This site on the Photorhabdus adhesin asks a binder to solve a problem of mixed charge. Acidic and basic side chains sit close together on strands and glycine-rich loops, with only scattered greasy patches between them, so a binder must match each charge and still fit closely against exposed backbone. The binder here is an antibody Fv. Its structures and the verdicts on its mutants are all computed, with no laboratory measurement behind them.

Residues are numbered sequentially along each chain, not by an antibody scheme. H: and L: mark the binder's heavy and light chains; names without a prefix belong to the target.

Target, adhesin from Photorhabdus: MDISIESSALTLETDGQLLDNQQGRILSEGATTVTSGQLDNTAGRLQSGGDMTVDTRGHWLANPRNTNPKGGQLLSGGHLTLRTGDINNTGGMIAADGKTTLTSTALNNTQGLDRLNGDTGAWAA
Starting design: VH: EVKLLESGGGLVKPGGSLKLSCTASGITLTDYRMSWVRQIPEKRLEWVASIYNVSSIRYPDSVAGRFTISRDNVRNILYLQMSSLRSEDTALYYCARGLRFSYWGQGTLVTVSS VL: DIVMTQAAFSNPVTLGTSASISCRSTKSLEDLGLEDSLYWYLQKPGQSPQLLIYQLSNRASGVPNRFSSSGSGTDFTLRISRVEAEDVGVYYCAQKGLRSTTFGGGTKLEIK

In silico complex, binder last:
Amino acid sequence: MDISIESSALTLETDGQLLDNQQGRILSEGATTVTSGQLDNTAGRLQSGGDMTVDTRGHWLANPRNTNPKGGQLLSGGHLTLRTGDINNTGGMIAADGKTTLTSTALNNTQGLDRLNGDTGAWAA
Amino acid sequence: EVKLLESGGGLVKPGGSLKLSCTASGITLTDYRMSWVRQIPEKRLEWVASIYNVSSIRYPDSVAGRFTISRDNVRNILYLQMSSLRSEDTALYYCARGLRFSYWGQGTLVTVSS
Amino acid sequence: DIVMTQAAFSNPVTLGTSASISCRSTKSLEDLGLEDSLYWYLQKPGQSPQLLIYQLSNRASGVPNRFSSSGSGTDFTLRISRVEAEDVGVYYCAQKGLRSTTFGGGTKLEIK
């Protein structure tokens, strides 16, 4: 899925259904609010220029690399709030320019990157 | 019809201070990341400050501690307070809106010279 | 730190032909997970910069499809098919992270 907008805000609601952004790009210059069921951002890019809120209504969030050249990227230009079930961030990147608040049932952050531009880090498996 | 306009540039001695302003017509700045980018005439561009909110303010090392970016969301104005100015700060200063720098002003010239 | 390098001039081109402008990073953007943080700007004579390409390959609003961008690792290219007179100017690449932006030195496109 490729969505790119120049508006001040992006709101995505899937009415409890899977949001599938595998290898996709969802990009916004302003704030982004996602309300979904499962969220699959494997090797995808979900990025906001402002605050980002993601609520998967207790369902899983996948942001891994798997066999792809790079992992999922879930990037907030402001604060990042995730309310999810289990999070798979194996080889992925979840980062914010502001505060990150995670409310989740479990987090797998093996080989995850939580730094942005100018900072480099690899997470050990 | 969408315009960003910088002001407050001028001639200042080394060690001096200036405060730049960026105003907007036809667009709001409030919900967007705003940035200052400078250009030495006919030379490179250099990013010098960005702000989204009080928890998201960034500077490169070249100006950190000397420049302060701020915004007045009620008046829809972006500011750059520059202090301890040096000759290498001489440049045309642009404001730019958004993560992508989708809108740029025309720039305001700052000259730091004895 | 990541440095973006461009040649100061392109080879002059004939109107209607294609041009390529190169940008190179000192570190692999792919290895850092930053490949999609590459941007291109055009500064026409006497004007402010304008956005051409964001996040590696997306054209900004109003940019003709004769502009395209690609690349990976350390090497990135802006291609302009069917060069027109209004394409004259300086082309800057930039690496834009969430917290900072680094510009290349700019490449001046010249028409024969």
């Amino acid at each position: 899925m490729d969505i790119s907008i120049e508006s001040s805000a992006l709101t995505l609601e899937t009415d409890g259904q899977l949001l599938d952004n595998q290898q996709g790009r969802i990009l916004s210059e302003g704030a982004t609010t996602v309300t979904s069921g499962q969220l699959d951002n494997t090797a995808g890019r979900l990025q906001s220029g402002g605050d980002m809120t993601v609520d998967t209504r207790g369902h899983w969030l996948a942001n891994p690399r798997n066999t792809n050249p790079k992992g999922g990227q879930l990037l907030s230009g402001g604060h990042l709030t995730l309310r999810t079930g289990d999070i798979n961030n194996t080889g992925g990147m979840i980062a914010a320019d502001g505060k990150t608040t995670l409310t989740s049932t479990a987090l797998n952050n093996t080989q995850g990157l939580d730094r942005l531009n100018g900072d480099t880090g690899a997470w050990a498996a | 019809e969408v315009k960003l306009l910088e002001s407050g540039g001028g001639l200042v001695k080394p060690g001096g201070s200036l405060k730049l302003s960026c105003t907007a017509s036809g667009i709001t700045l409030t919900d967007y990341r705003m940035s200052w980018v400078r250009q030495i005439p006919e030379k490179r561009l250099e990013w010098v400050a960005s702000i989204y909110n009080v928890s998201s303010i960034r500077y490169p090392d070249s100006v950190a501690g000397r420049f302060t970016i701020s915004r007045d969301n009620v008046r829809n104005i972006l500011y750059l307070q520059m202090s301890s100015l040096r000759s290498e700060d001489t440049a045309l200063y642009y404001c730019a809106r958004g993560l992508r720098f989708s809108y740029w002003g025309q720039g305001t010239l700052v000259t730091v010279s004895s | 730190d990541i440095v973006m390098t461009q040649a100061a001039f392109s080879n002059p081109v004939t109107l209607g032909t294609s041009a390529s402008i190169s940008c190179r990073s000192t570190k692999s953007l792919e290895d850092l997970g930053l490949e999609d943080s590459l941007y291109w700007y055009l500064q026409k004579p006497g004007q402010s910069p304008q956005l051409l390409i964001y996040q590696l390959s997306n054209r900004a609003s109003g940019v003709p499809n004769r502009f395209s961008s690609s690349g990976s690792g350390t090497d990135f290219t802006l291609r302009i098919s069917r060069v027109e007179a209004e394409d004259v100017g300086v082309y800057y690449c930039a690496q834009k992270g969430l917290r900072s932006t680094t510009f290349g030195g700019g490449t001046k496109l010249e028409i024969k």

In the starting model, H:R33, H:R58 and L:R99 all form salt bridges with D97, while H:R100 pairs with E29 and L:D36 with K70. H:Y32 and H:Y52 pack over the loops around S8 and D51, and L:L98 covers A96. Each mutant below is compared with the best design so far, which at first is this one.

The first mutant combines H:S102N in CDR-H3 with L:Y54R in the light-chain framework. Under the H:S102N and L:Y54R variant, interaction with the target is predicted to be essentially unaffected, and the best design so far stays as it is. Residue H:102 touches the target only marginally before and after. L:Y54 hydrogen-bonds to S4 and packs on it; arginine keeps the hydrogen bond but loses the packing, perhaps because its polar end can still serve that serine.

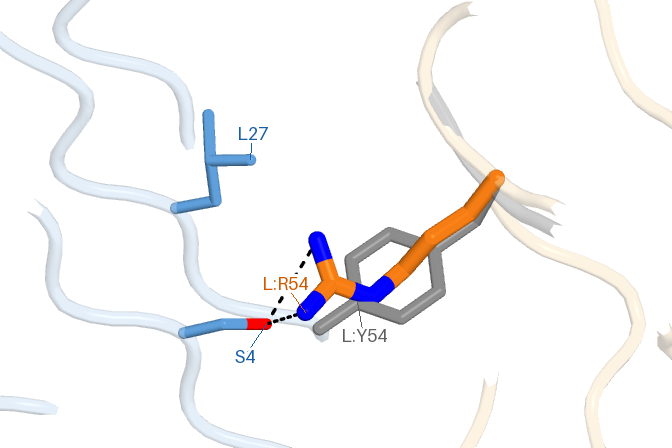
L:Y54R beside S4 and L27, with the old side chain in gray, the new one in orange and the target's residues in blue. The close-ups each come from a single predicted structure, whose polar contacts are dashed; the text goes by what most predictions agree on, which may be fewer bonds.

The next mutant carries H:Y52E in CDR-H2 and L:Q95Y in CDR-L3. Per the model, the pair probably lowers affinity for the target, and it is not kept. H:Y52 packs on G50, D51 and G78 and hydrogen-bonds to the backbone of D51, whereas L:Q95 has no steady contact. The mutant settles into no reliable pose, so its new contacts can't be read. A likely reason is that glutamate swaps an aromatic ring for a negative charge beside D51.

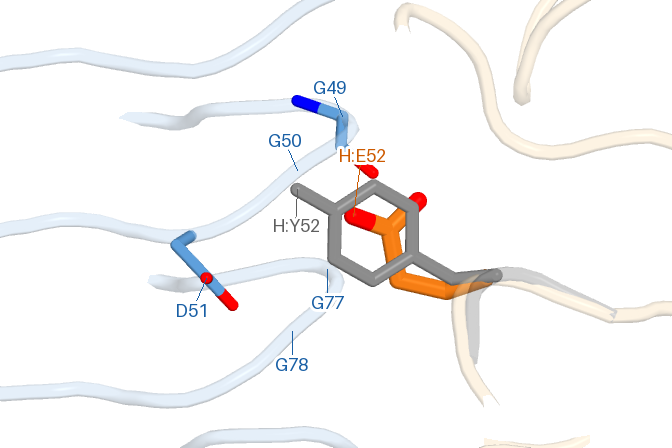
H:Y52E laid onto the earlier design's pose, near G49, G50, D51, G77 and G78.

H:S56Q in CDR-H2 is then paired with L:D36E in CDR-L1. The model says this pair strengthens the interface with the target, and both substitutions are carried forward. H:S56 bonds to the backbone of G77 and to D97; glutamine keeps the G77 bond, gives up D97 and packs on G78 and G98. L:E36 trades contacts with R45 and K70 for a salt bridge with R25. The longer side chains may simply reach more of the surface, though the two effects can't be separated.

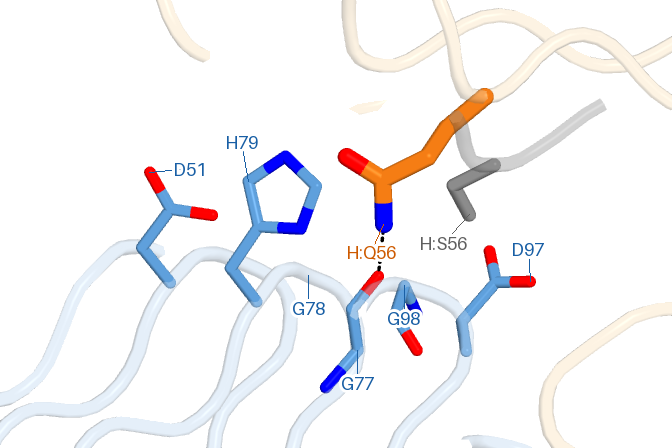
H:S56Q among D51, G77, G78, H79, D97 and G98.

From this new best design, the next mutant makes H:R33K in CDR-H1 and L:D31E in CDR-L1. The likely effect of the pair is that binding gets much weaker, so neither is kept. H:R33 hydrogen-bonds to the backbone of G77 and forms a salt bridge with D97; L:D31 has no steady contact. No trustworthy pose emerges. Lysine keeps the positive charge but offers fewer hydrogen bonds than arginine, which may leave one of those two partners unserved.

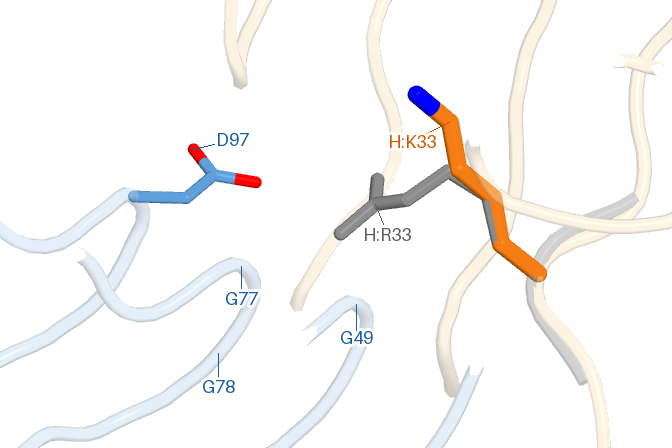
H:R33K laid onto the earlier design's pose, near G49, G77, G78 and D97.

The next pair is H:D31G in CDR-H1 and H:L99I in CDR-H3. Under this variant, interaction with the target is predicted to be strongly favoured, and both substitutions join the best design so far. H:D31 packs on S8, while glycine only grazes S8 and G30. H:I99 keeps its backbone hydrogen bond to E29 and its packing on G49, and adds packing on E29. Nearby, H:Y32 packs on E29 again, and H:Q56 gains a hydrogen bond to H79. Removing an acid from a neighborhood that holds E6 and E29 may help, but the pair was tested only together.

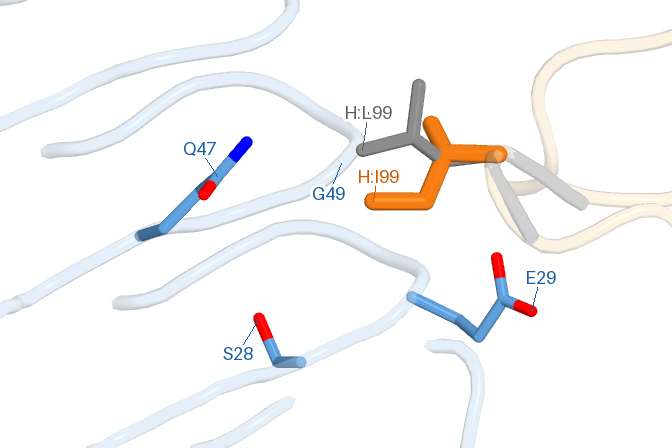
H:L99I beside S28, E29, Q47 and G49.

H:S55K in CDR-H2 now comes with L:L98A in CDR-L3. Per the model, the pair probably lowers affinity for the target by a wide margin, and the best design so far stands. H:S55 merely brushes H79, but L:L98 packs on A95, A96 and D97. The mutant's pose is unreliable. Alanine is too small to replace much of leucine's greasy surface, a plausible part of the loss, while the share due to lysine remains open.

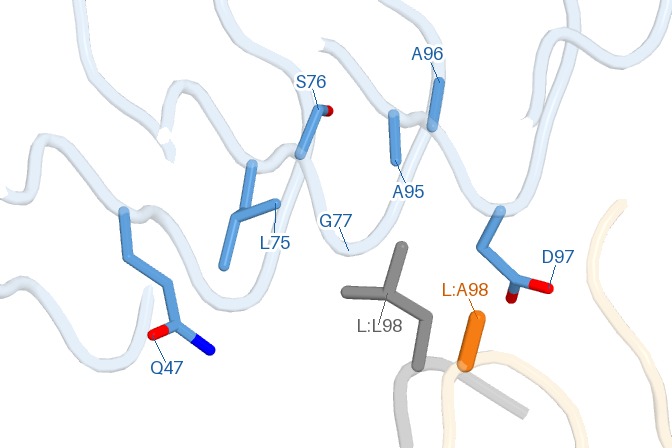
L:L98A near Q47, L75, S76, G77, A95, A96 and D97.

H:N53W in CDR-H2 and H:R100K in CDR-H3 follow. The model says they greatly weaken the interface with the target, and they are dropped. H:N53 lies at the edge of the contact, near D51. H:R100 does far more: its side chain bonds to S4 and the backbone of I5 and forms a salt bridge with E29, where its own backbone also bonds. The pose is lost. Lysine could still pair with E29, but probably can't hold so many polar partners at once; the bulky tryptophan may also contribute.

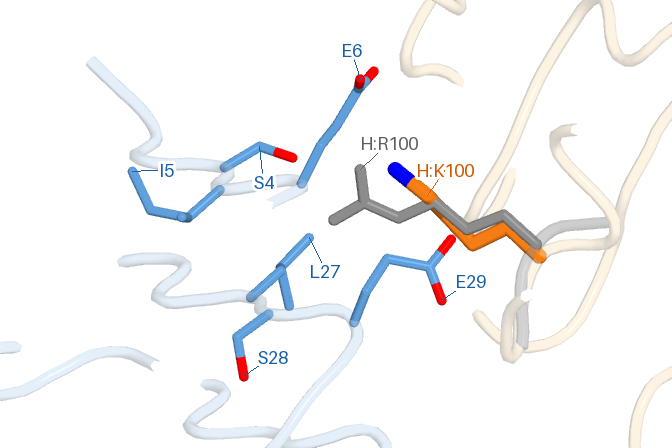
H:R100K laid onto the earlier design's pose, near S4, I5, E6, L27, S28 and E29.

The next mutant has H:R33N in CDR-H1 and L:S37G in CDR-L1. The likely effect is that binding gets much weaker, and neither change is retained. H:R33 again stands between the G77 backbone and D97, while L:S37 only skims R45. No dependable pose results. Asparagine is short and neutral, so it can't form the salt bridge with D97, which is the likelier source of trouble.

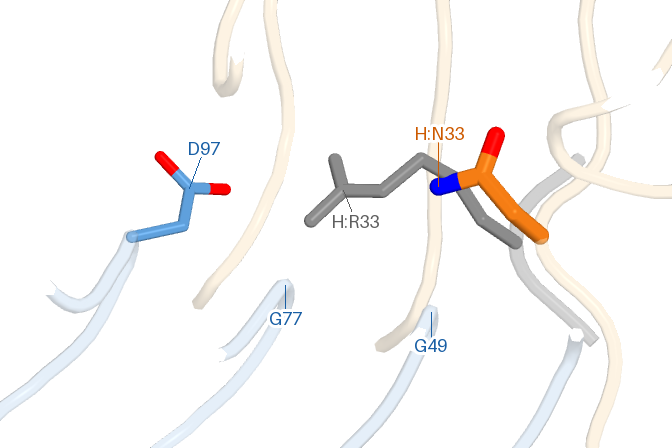
H:R33N near G49, G77 and D97.

H:R58Y in CDR-H2 is tested alongside L:Y54R, seen earlier in another pairing. Under this variant, interaction with the target is predicted to be strongly disfavoured, and the best design so far is unchanged. H:R58 bonds to the backbone of D97 and forms a salt bridge with its side chain; L:Y54 holds S4. The pose becomes uncertain. Tyrosine can't supply the positive charge D97 is paired with. Since L:Y54R made little difference in the earlier background, suspicion falls on H:R58Y, without proof.

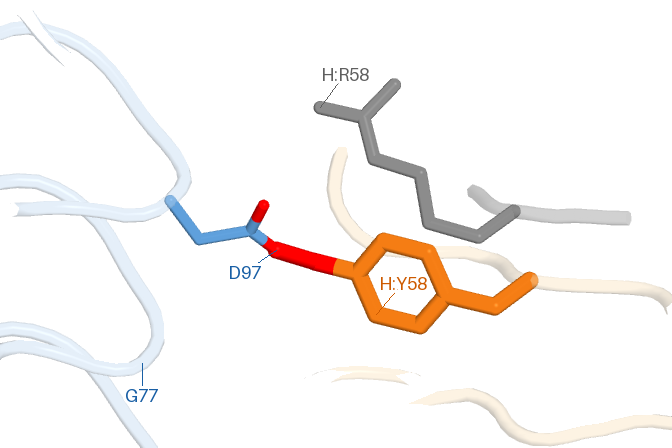
H:R58Y beside G77 and D97.

H:Y32A in CDR-H1 is combined with L:Y54W in the framework. Per the model, they probably lower affinity for the target severely, and both are rejected. H:Y32 bonds to the backbones of E6 and S8 and packs on S7, S8 and E29; alanine retains only a faint touch on E29. L:W54 leaves S4 and packs on L27. H:R100 gains a salt bridge with E6, but that doesn't rescue the mutant. Alanine has neither the ring nor the hydroxyl, a reasonable explanation for much of the loss.

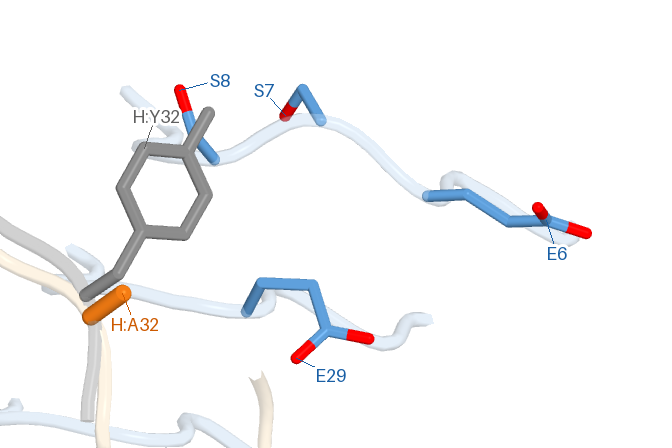
H:Y32A near E6, S7, S8 and E29.

H:Y52E returns, this time with H:I99V in CDR-H3. The model says the pair greatly weakens the interface with the target, and it is set aside. H:Y52 still packs on G50, D51 and G78, and H:I99 on E29 and G49, before the change; afterwards no pose can be trusted. An acid facing D51 is again the simplest suspect. Valine is a milder change, but its own effect is untested.

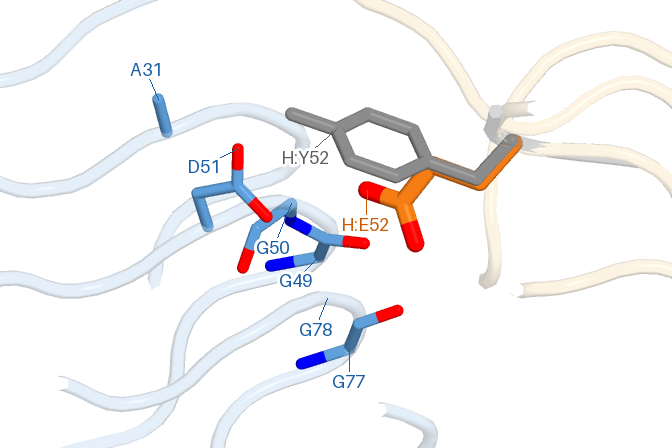
H:Y52E laid onto the earlier design's pose, near A31, G49, G50, D51, G77 and G78.

Next come H:Q56D in CDR-H2 and H:S102A in CDR-H3. The likely effect is that binding gets much weaker, so both are discarded. H:Q56 packs on G78, D97 and G98 and bonds to H79, while H:S102 now bonds to E29. The mutant has no reliable pose. Aspartate is shorter and puts a negative charge near D97, and alanine can't make the side-chain bond to E29; either could matter.

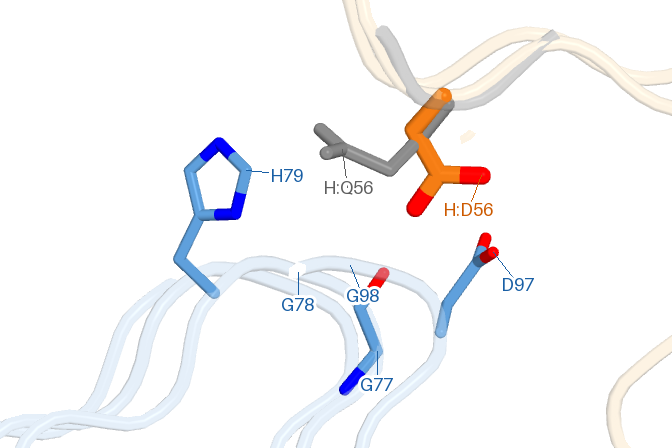
H:Q56D laid onto the earlier design's pose, near G77, G78, H79, D97 and G98.

H:T30Q in CDR-H1 is paired with L:L98Y in CDR-L3. Under this variant, interaction with the target is predicted to be strongly disfavoured, and neither substitution is adopted. H:30 only grazes S8 either way. L:Y98 gives up A95 and A96 for Q47, S76 and G77, with hydrogen bonds to Q47 and the backbone of S48. Meanwhile H:R58 loses its bond to the D97 backbone. The new contacts look ample, so they don't explain the size of the drop.

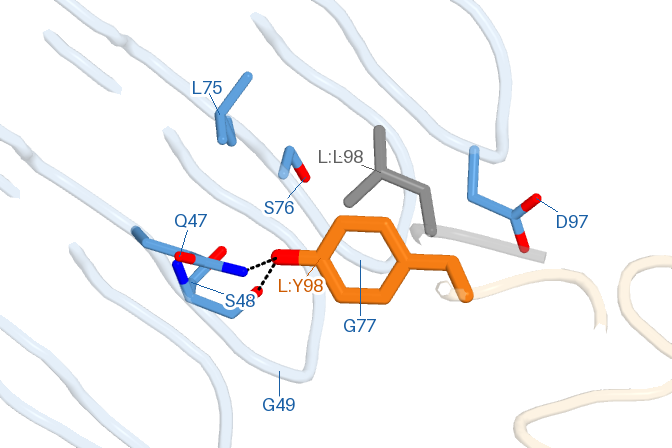
L:L98Y among Q47, S48, G49, L75, S76, G77 and D97.

H:G31I in CDR-H1 and H:S55H in CDR-H2 are made together. Per the model, they probably lower affinity for the target by a large margin, and the best design so far is kept. H:G31 lightly touches S8 and G30, and H:S55 lightly touches H79. With both enlarged, no firm pose appears. Added bulk at these close, lightly used points may be hard to fit, though either residue could be responsible.

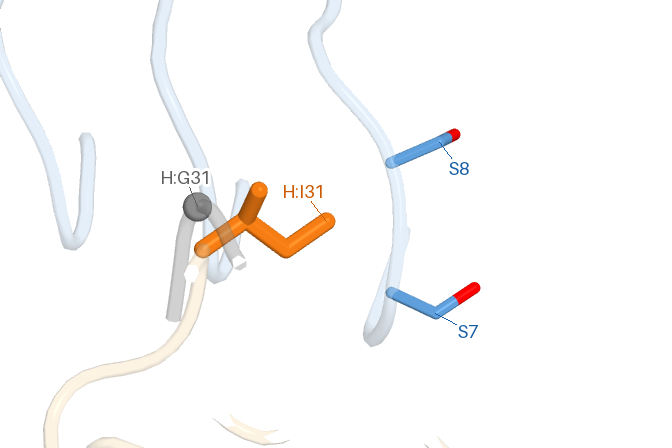
H:G31I beside S7 and S8.

The overall best is therefore the design carrying H:D31G, H:S56Q, H:L99I and L:D36E, predicted to be far better than the starting one. Whether it really binds is unknown.

Final design: VH: EVKLLESGGGLVKPGGSLKLSCTASGITLTGYRMSWVRQIPEKRLEWVASIYNVSQIRYPDSVAGRFTISRDNVRNILYLQMSSLRSEDTALYYCARGIRFSYWGQGTLVTVSS VL: DIVMTQAAFSNPVTLGTSASISCRSTKSLEDLGLEESLYWYLQKPGQSPQLLIYQLSNRASGVPNRFSSSGSGTDFTLRISRVEAEDVGVYYCAQKGLRSTTFGGGTKLEIK

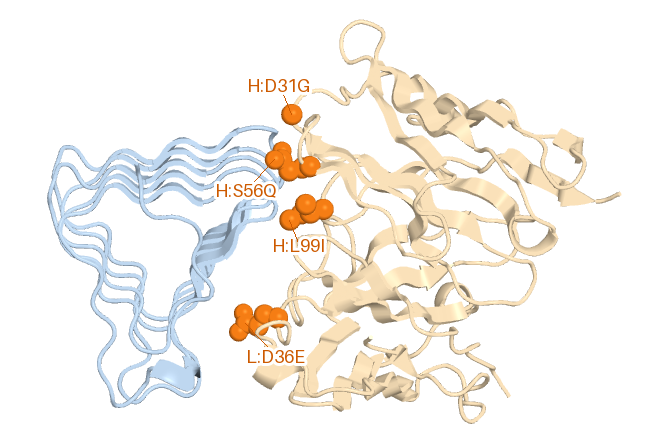
The whole final complex, with the target in pale blue, the binder in pale orange and the side chains that differ from the start as orange spheres.

For this target, the predictions favor a binder that answers D97 and E29 with arginine. H:R33 and H:R58 serve D97, and H:R100 serves E29; lysine at H:33 or H:100, asparagine at H:33 and tyrosine at H:58 all appear in much weaker mutants, though always with a partner change. Aromatic side chains suit H:32, over S7, S8 and E29, and H:52, over G50, D51 and G78, where glutamate fares badly in two pairings. H:56 seems to want a longer, neutral polar side chain such as glutamine, not aspartate. L:98 favors leucine against A95 and A96, since neither alanine nor tyrosine is tolerated in the pairs tested. At L:36, glutamate can reach the basic residues R25 and K70. Isoleucine at H:99 and glycine at H:31 arrived together, so their separate merits are unsettled. It is best to avoid new acids near D51 or D97, and to be wary of bulk at H:31 and H:55, where a light touch may be all the site allows.